The binder covers a largely helical face of the flagellar secretion chaperone FliS from an unclassified Candidatus Riflebacteria organism. Leucines, an isoleucine and a phenylalanine form a greasy strip there, bordered by polar and charged side chains. Against it lies the third helix of a 65-residue minibinder.

Target sequence: MNNPYNQKAAYRKTQVETASPEALILMLYDGALRFIGQAEIAFEEKNIEQISNLLLRIQAIFAELMTALDKEKGGEIAVNLERLYVFFLEKLGDANIKKDVAPLLEIKPLIQNLRNTWEMAMQRHQNSAPAAPPRPRLNVAV

Starting binder sequence: MTEEEERQKILRENKELAEKYGVEKEYEKQERQYYEYKAAGASPRFIKAFLIIMKVFLLLVAASQ

Computed backbone of the complex, before any changes:
């Protein structure tokens, strides 16, 4: 069956086998941080068209990250990431509507921190990806 | 519940998570950063977002043990 959903599912499976989910997520965060840097320059130049284009690209990254969340498998981590992504999307929208860099500058260090958190997780255990909530030590004995 | 009470609740939850999963050293480092941000006058929404990131961090560290 050449169902588009089946083709997309097969594509995602291949990506997991050749690249870790954390590496893919980290690449998206790094892309967002690059666009943030370019947006800061566009704000300095008062280039309204470029500001809008860059902020929309950043929002698209976080919308994609939010769409990719699996609350059943990711549990508490996925729930809290959704809360952060909503907050980031709000601030990016505010920056674009008002043409004000301040909301962007506010979330930039938070996005950097979150990116570094994913990098730490990848360095420790790539195959034990943090998509699932950790088991408490006291619940491991059985 | 006030916004400050909510932030204090999240900080307590983070401490409880750290104790539950044995990641108290990581919690202590992040707690210092939290108080530094507060002392610097970071906005309440920034502080709440940092506390949520701290929770994600602790959960990821616990999962990687």
């Amino acid at each position: 069956m050449n169902n588009p959903y089946n083709q997309k599912a097969a594509y995602r499976k291949t990506q997991v086998e050749t690249a870790s989910p954390e590496a893919l997520i980290l690449m998206l965060y790094d892309g967002a941080l690059r666009f943030i840097g370019q947006a800061e320059i566009a704000f300095e130049e008062k280039n309204i068209e470029q500001i809008s284009n860059l902020l929309l690209r950043i929002q698209a990254i976080f919308a994609e990250l939010m769409t990719a969340l699996d609350k059943e498998k990711g549990g508490e981590i996925a729930v809290n990431l959704e809360r952060l992504y909503v907050f980031f999307l709000e601030k990016l929208g505010d920056a674009n509507i008002k043409k004000d860099v301040a909301p962007l500058l506010e979330i930039k260090p938070l996005i950097q921190n979150l990116r570094n958190t994913w990098e730490m997780a990848m360095q420790r255990h790539q195959n034990s990806a943090p998509a699932a909530p950790p088991r408490p030590r006291l619940n491991v004995a059985v | 519940m006030t916004e400050e009470e909510e932030r204090q609740k999240i900080l307590r939850e983070n401490k409880e998570l750290a104790e539950k999963y044995g990641v108290e050293k990581e919690y202590e480092k992040q707690e210092r950063q939290y108080y530094e941000y507060k002392a610097a006058g970071a906005s309440p929404r920034f502080i709440k977002a940092f506390l949520i990131i701290m929770k994600v961090f602790l959960l990821l560290v616990a999962a990687s043990q």

Every structure and outcome here is a computed prediction, with no affinity measurement behind it. Each candidate is made from the running best, initially the starting binder, and compared with it. Below, residues numbered up to 65 are the binder's, and all higher numbers are the target's.

## Positions 52 and 64

Would leucine in place of Ile52, with asparagine in place of Ser64, compromise the binder's hold? Yes, the predicted hold is far weaker. Both sit on the third helix. Leu52 still rests against the target's Arg83 and Leu84 but loses Asn80, while Asn64 meets Arg124 just as serine does. Isoleucine's branching may fit this spot better, though the paired edits prevent a firm verdict.

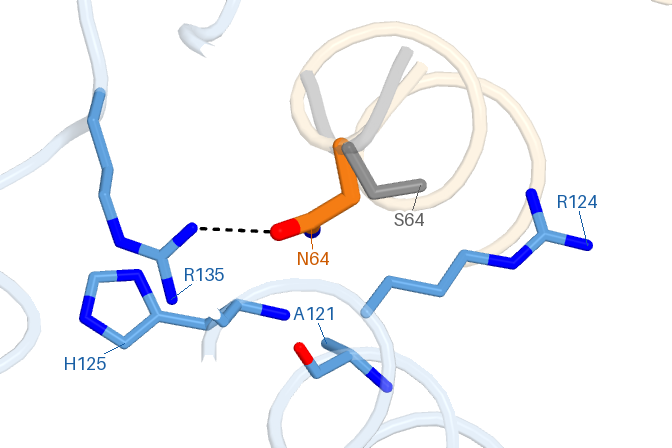
Asparagine in place of Ser64 beside the target's Ala121, Arg124 and His125, with the old side chain gray, the new one orange and target residues blue. These views use one predicted model apiece and draw its polar contacts as dashes; the description keeps to bonds found in a majority of the models.

## Positions 6 and 59

Is it fair to say that glycine in place of Glu6, with valine in place of Leu59, is predicted to outperform the running best? No, it falls far short, and the binder cannot be placed reliably. Glu6, on the first helix, has no lasting target contact, whereas Leu59 nestles against Glu76, Ile77 and Pro134. Glycine may loosen its helix, and the shorter valine may leave a gap.

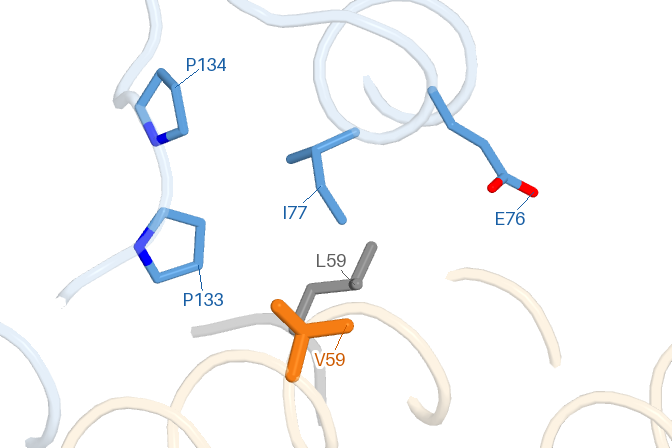
Valine in place of Leu59, with the target's Glu76, Ile77, Pro133 and Pro134.

## Positions 50 and 55

Is leucine in place of Phe50, with alanine in place of Lys55, bad news for binding? Yes, predicted binding suffers badly. The binder shifts, and Leu50 settles onto Leu110, which phenylalanine only grazes. Ala55, however, gives up lysine's salt bridge to Glu76 and merely brushes Asn80. That lost charge pair is a plausible cost, and new contacts elsewhere, including Leu60 against Trp118, do not rescue the candidate.

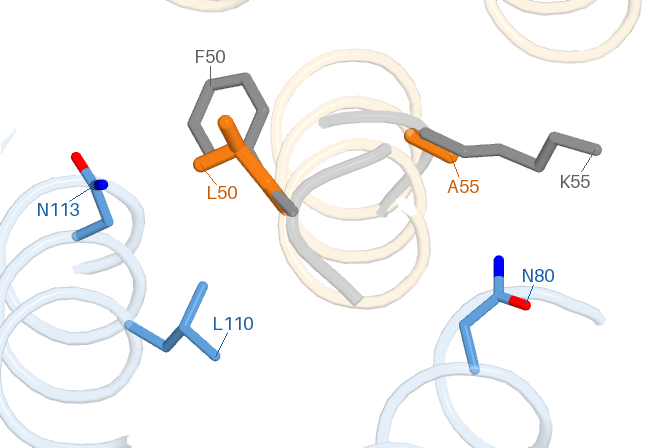
Leucine in place of Phe50 and alanine in place of Lys55 near the target's Asn80, Leu110 and Asn113, with the old binder laid onto the new pose.

## Positions 21 and 45

Does isoleucine in place of Tyr21, with leucine in place of Arg45, strengthen binding? No, modelled binding is much weaker. Tyr21 reaches from the first helix to Pro134, Arg135 and Pro136, and isoleucine holds none of them. On the third helix, Leu45 keeps Phe87 but cannot form arginine's salt bridge with Glu90. Either loss could matter.

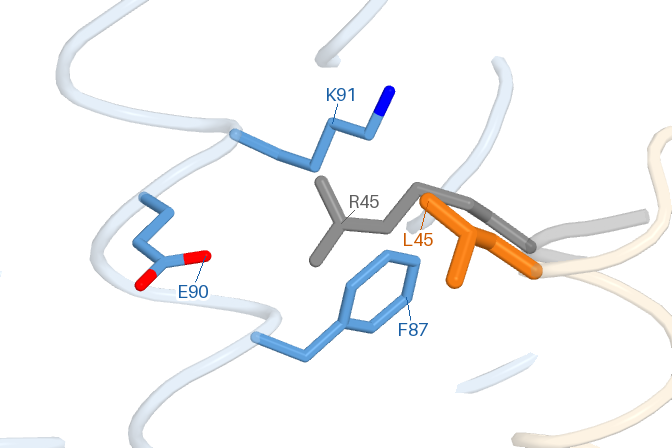
Leucine in place of Arg45, with the target's Phe87, Glu90 and Lys91.

## Positions 45 and 65

Would tryptophan in place of Arg45, with aspartate in place of Gln65, loosen the hold? Yes, it is expected to loosen greatly. The broad ring spreads over Phe87, Lys91, Glu106 and Ile107, and Asp65, at the binder's tip, gains a salt bridge to Arg124. Yet the Glu90 bridge is gone again, which suggests that extra contact does not replace this pairing, although neither candidate changes Arg45 alone.

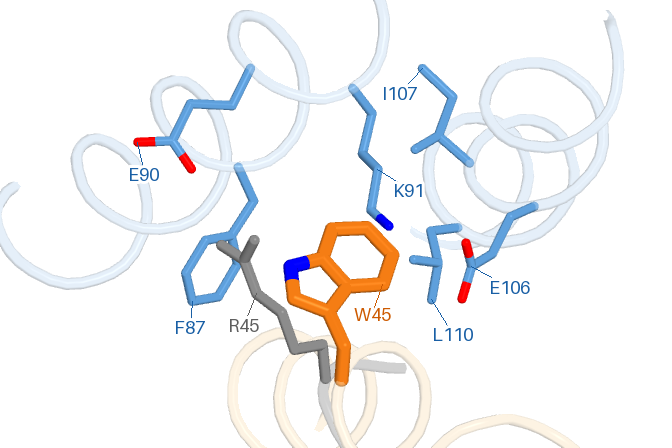
Tryptophan in place of Arg45, with the target's Phe87, Glu90, Lys91, Glu106 and Ile107.

## Positions 17 and 21

Can we say that alanine in place of Leu17, with leucine in place of Tyr21, beats the running best? We cannot, as it is predicted to do far worse. Leu21 loses tyrosine's contacts with the target's Pro134 through Pro136. Position 17, also on the first helix, stays clear of the target, but shrinking it may weaken the binder's own core. The two effects cannot be separated here.

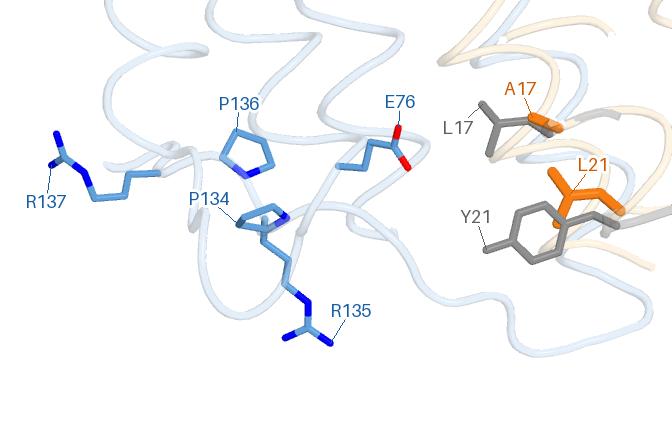
Leucine in place of Tyr21 and alanine in place of Leu17, with the target's Pro134, Arg135 and Pro136.

## Position 57

Does threonine in place of Phe57 spell trouble for binding? Yes, predicted binding drops. Phenylalanine lies across Thr117 and Met120. In a shifted pose, threonine keeps Thr117 and hydrogen bonds to it, but misses Met120. The new bond apparently cannot make up for a broad nonpolar ring against methionine.

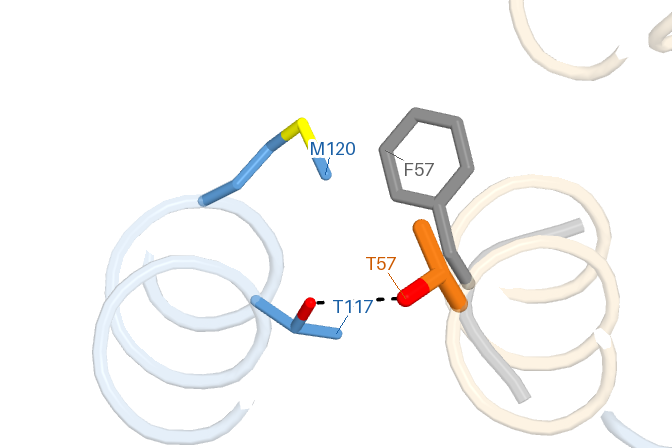
Threonine in place of Phe57, with the target's Thr117 and Met120.

## Position 50

Does histidine in place of Phe50 strengthen binding? Yes, computed binding improves, and this candidate becomes the running best. Both rings only skim Leu110 and Asn113, so the local contacts explain little. The binder shifts: Leu60 gains Trp118, Val61 leaves Met120, and Arg45 draws away from the similarly charged Lys91. A smaller, more polar ring may permit better seating overall.

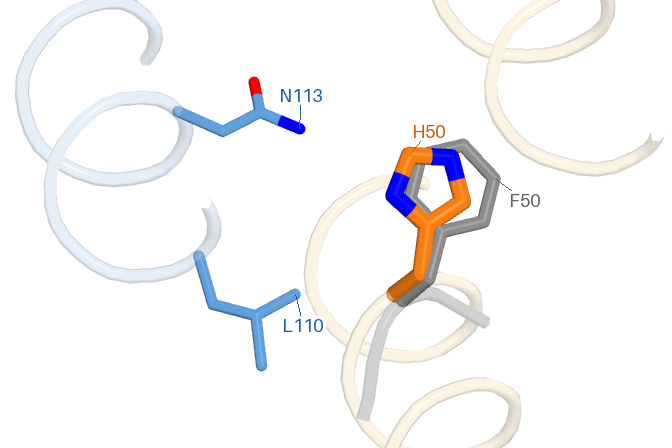
Histidine in place of Phe50, with the target's Leu110 and Asn113.

## Position 57 again

Would isoleucine in place of Phe57 compromise the hold? Yes, the modelled hold weakens sharply. Like threonine, isoleucine keeps Thr117 but loses Met120. The binder moves, with Val61 picking up Met120 while Ile53 leaves Asn113 and Leu60 leaves Ala121. Being greasy is apparently not enough here, and the ring's reach and flat shape probably matter.

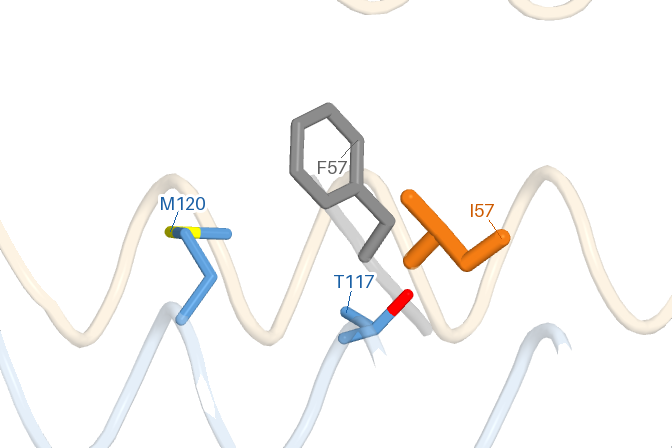
Isoleucine in place of Phe57, with the target's Thr117 and Met120.

## Position 48

Is it true that arginine in place of Lys48 outperforms the running best? No, predicted performance is about level, so lysine stays. Either side chain puts a positive charge on the third helix close to the target's positive Arg83, presumably leaving any repulsion unchanged.

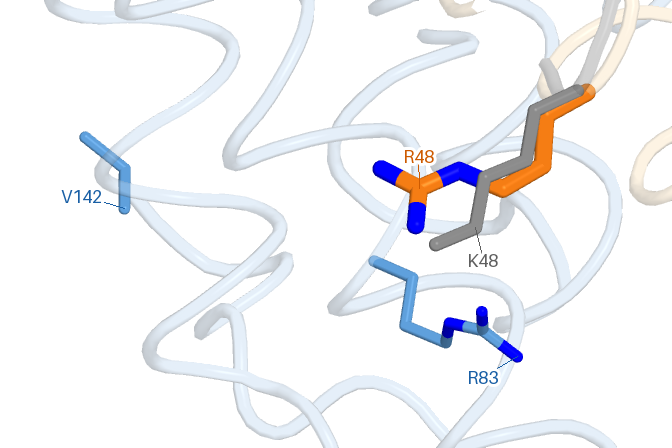
Arginine in place of Lys48, with the target's Arg83 and Val142.

## Positions 58 and 62

Is glutamate in place of Leu58, with isoleucine in place of Ala62, bad news? Yes, binding is expected to suffer. Neither of these third-helix positions holds the target before or after, so contacts offer no explanation. The new charge or the added bulk might disturb the binder's own fold.

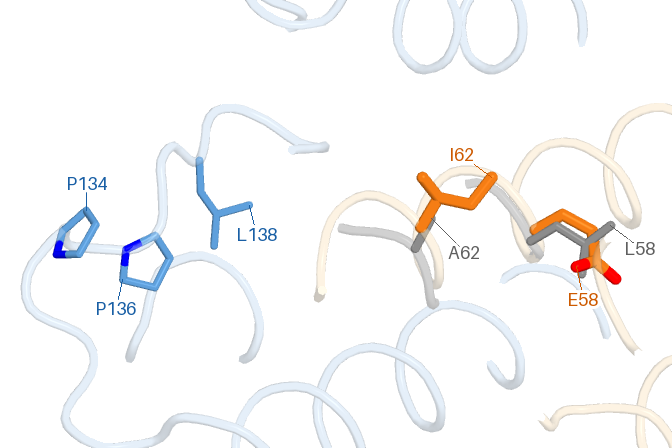
Isoleucine in place of Ala62 and glutamate in place of Leu58, with the target's Pro134, Pro136 and Leu138.

## Positions 30 and 50

Does methionine in place of Gln30, with phenylalanine in place of His50, strengthen binding? No, predicted binding weakens. On the second helix, Met30 loses glutamine's faint touch on Thr117. The restored Phe50 leans on Leu110, and Arg45 is again near Lys91. This agrees with the earlier preference for histidine, though methionine may share the blame.

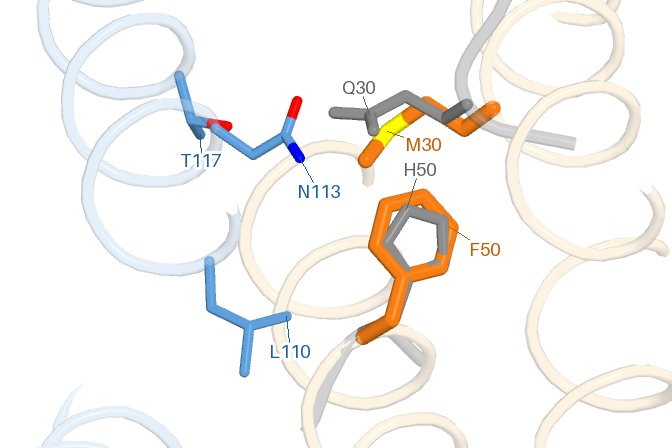
Phenylalanine in place of His50 and methionine in place of Gln30, with the target's Leu110, Asn113 and Thr117.

## Positions 21 and 53

Would leucine in place of Tyr21, with threonine in place of Ile53, compromise the hold? No, it is predicted to tighten, and both edits enter the running best. Position 21 now hydrogen bonds to Arg124 through the backbone, with either side chain. Thr53 keeps Leu114 but relinquishes Leu84, Leu110 and Asn113. Around it, His50 gains Leu110, Phe46 gains Phe87, and Gln33 hydrogen bonds to Asn113, while a few contacts lapse, including the bond from Ser43 to Glu106.

A smaller residue at 53 may let its neighbours settle in, but neither edit earns the credit alone. Leu21 also appears in an earlier, much poorer candidate, so its value may depend on the pose and the accompanying edit.

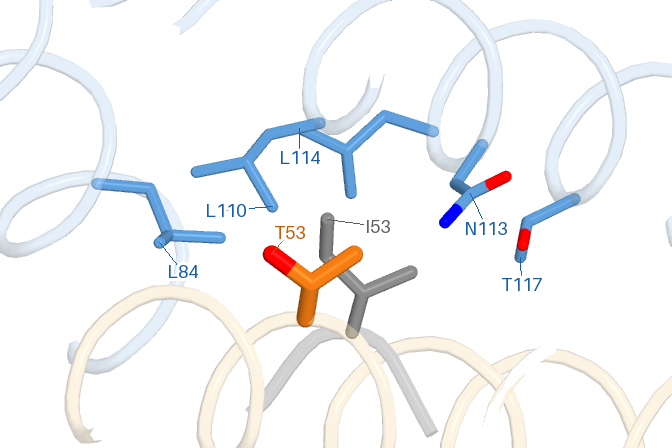
Threonine in place of Ile53, with the target's Leu84, Leu110, Asn113 and Leu114.

## Positions 57 and 60

Is it fair to say that proline in place of Phe57, with glutamine in place of Leu60, outperforms the running best? No, it is predicted to do far worse, with no dependable bound arrangement. Proline removes the ring that covers Thr117 and Met120 and probably kinks the third helix. Glutamine brings a polar amide where leucine fits against Ile77, Thr117 and Trp118. Either could unseat the binder.

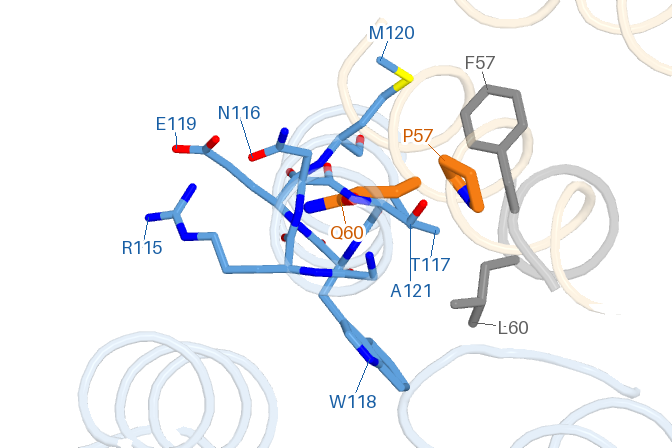
Glutamine in place of Leu60 and proline in place of Phe57, laid onto the earlier design's pose near the target's Thr117, Trp118, Met120 and Ala121.

## Position 49

Is valine in place of Ala49 bad news for binding? No, the predicted effect is about neutral, and alanine stays. Both small nonpolar side chains rest against the target's Phe87. There seems to be room for valine, but it finds no new partner.

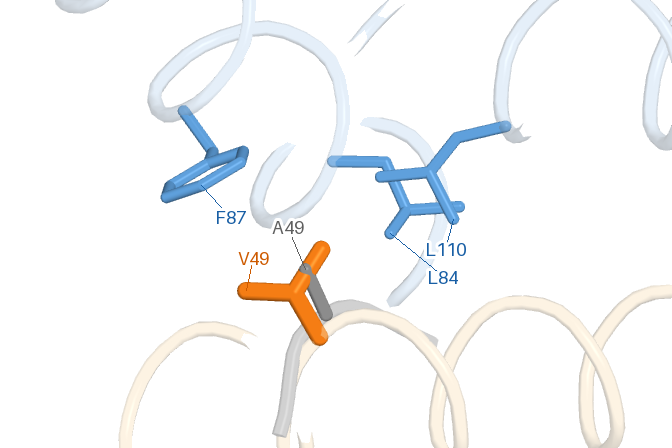
Valine in place of Ala49, with the target's Leu84, Phe87 and Leu110.

## Position 55

Does arginine in place of Lys55 strengthen binding? No, modelled binding stays about the same, and lysine is retained. Arginine preserves the salt bridge to Glu76, although lysine's snug fit against that residue and Leu21's backbone bond to Arg124 both lapse. Set beside the earlier alanine, this suggests that the positive charge matters more than which residue carries it.

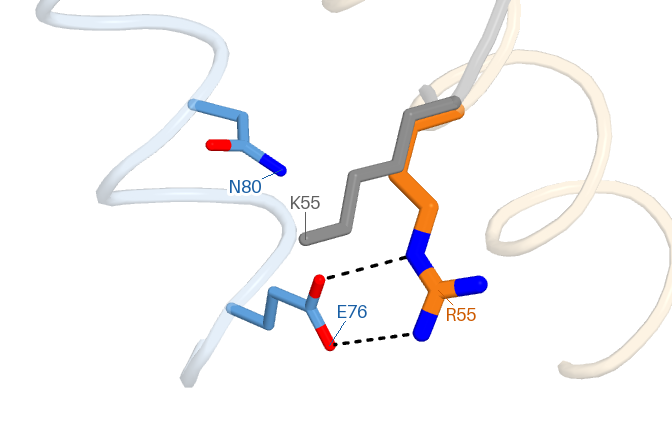
Arginine in place of Lys55, with the target's Glu76 and Asn80.

## Positions 14 and 30

Would phenylalanine in place of Asn14, with leucine in place of Gln30, weaken the hold? No, the computed hold tightens, and both edits join the running best. Phe14, on the first helix, brushes Val142, where asparagine has no steady partner. Leu30 lies against Asn113, as glutamine does by now. Elsewhere Leu59 gains Leu138, although Lys48 comes close to Arg83. The nonpolar pair may firm up the binder or its seating, but these modest changes do not show which edit helps.

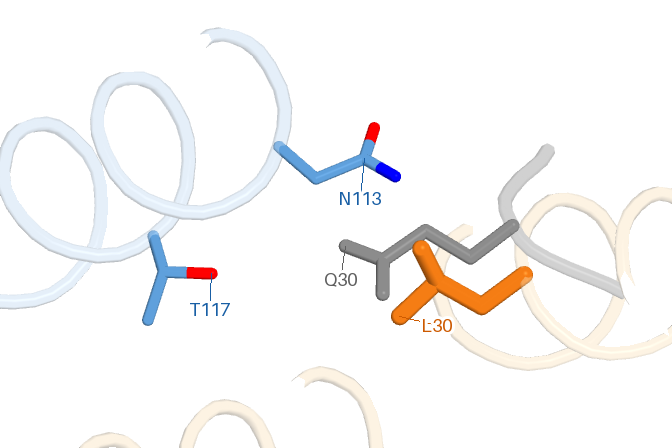
Leucine in place of Gln30, with the target's Asn113 and Thr117.

## Positions 46 and 61

Can we say that proline in place of Phe46, with isoleucine in place of Val61, beats the running best? No, it is predicted to underperform. Early in the third helix, Pro46 keeps Phe87 and Glu106 but loses Leu110. Near the far end, Ile61 presses on Met120, Ala121 and Arg124, where valine makes only glancing contact. Losing the ring may outweigh that gain, though the extra bulk at 61 could itself be unhelpful.

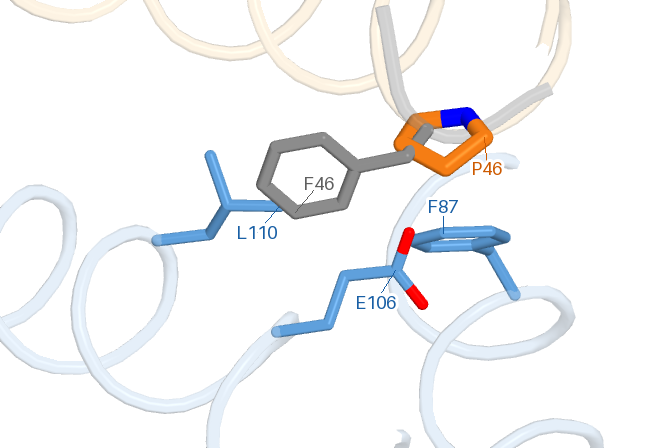
Proline in place of Phe46, with the target's Phe87, Glu106 and Leu110.

## Position 60

Is methionine in place of Leu60 bad news? No, predicted binding is about unchanged, and leucine stays. Methionine meets the same Ile77, Thr117 and Trp118, so a flexible nonpolar chain of similar size seems to serve equally well. Arg45 also comes near Lys91 with no evident net cost, which cautions against making much of that repulsion.

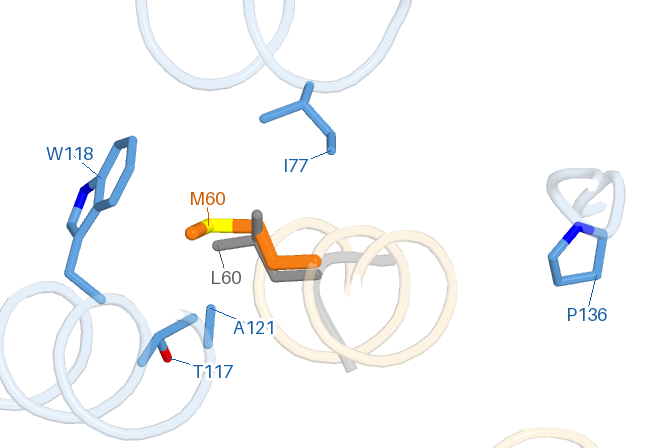
Methionine in place of Leu60, with the target's Ile77, Thr117 and Trp118.

## What this target wants

The best design overall carries Phe14, Leu21, Leu30, His50 and Thr53. It is predicted to bind far better than the starting binder, and its interface is modelled with confidence.

Final binder sequence: MTEEEERQKILREFKELAEKLGVEKEYEKLERQYYEYKAAGASPRFIKAHLITMKVFLLLVAASQ

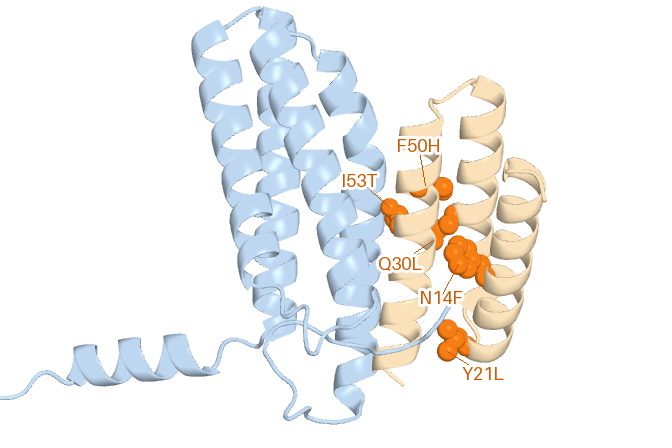
The whole final complex, with the target pale blue, the binder pale orange and the side chains that differ from the start as orange spheres.

The predictions favor an intact third helix laying nonpolar side chains along the target's greasy strip. The clearest preference is for phenylalanine at 57, across Thr117 and Met120. Leucine or methionine suits position 60, against Ile77 and Trp118, and alanine or valine suits 49, against Phe87. Phe46, Ile52 and Leu59 appear worth keeping, though each is changed only alongside another edit. Val56, against Asn80, Leu81 and Leu114, goes untested.

The favored designs also keep positive charges opposite the target's glutamates: arginine at 45 for Glu90, and lysine or arginine at 55 for Glu76. Near Leu110, Asn113 and Leu114 they use smaller, more polar residues, with histidine at 50 supported on its own and threonine at 53 only together with Leu21. From the second helix, Leu30 and Gln33 meet Asn113.

The predictions argue against smaller branched residues at 57 and, less directly, against breaking either salt bridge, putting proline in the third helix or making position 60 polar. They also warn against adding contacts for their own sake, since on this surface a side chain that touches more of the target often belongs to a poorer candidate.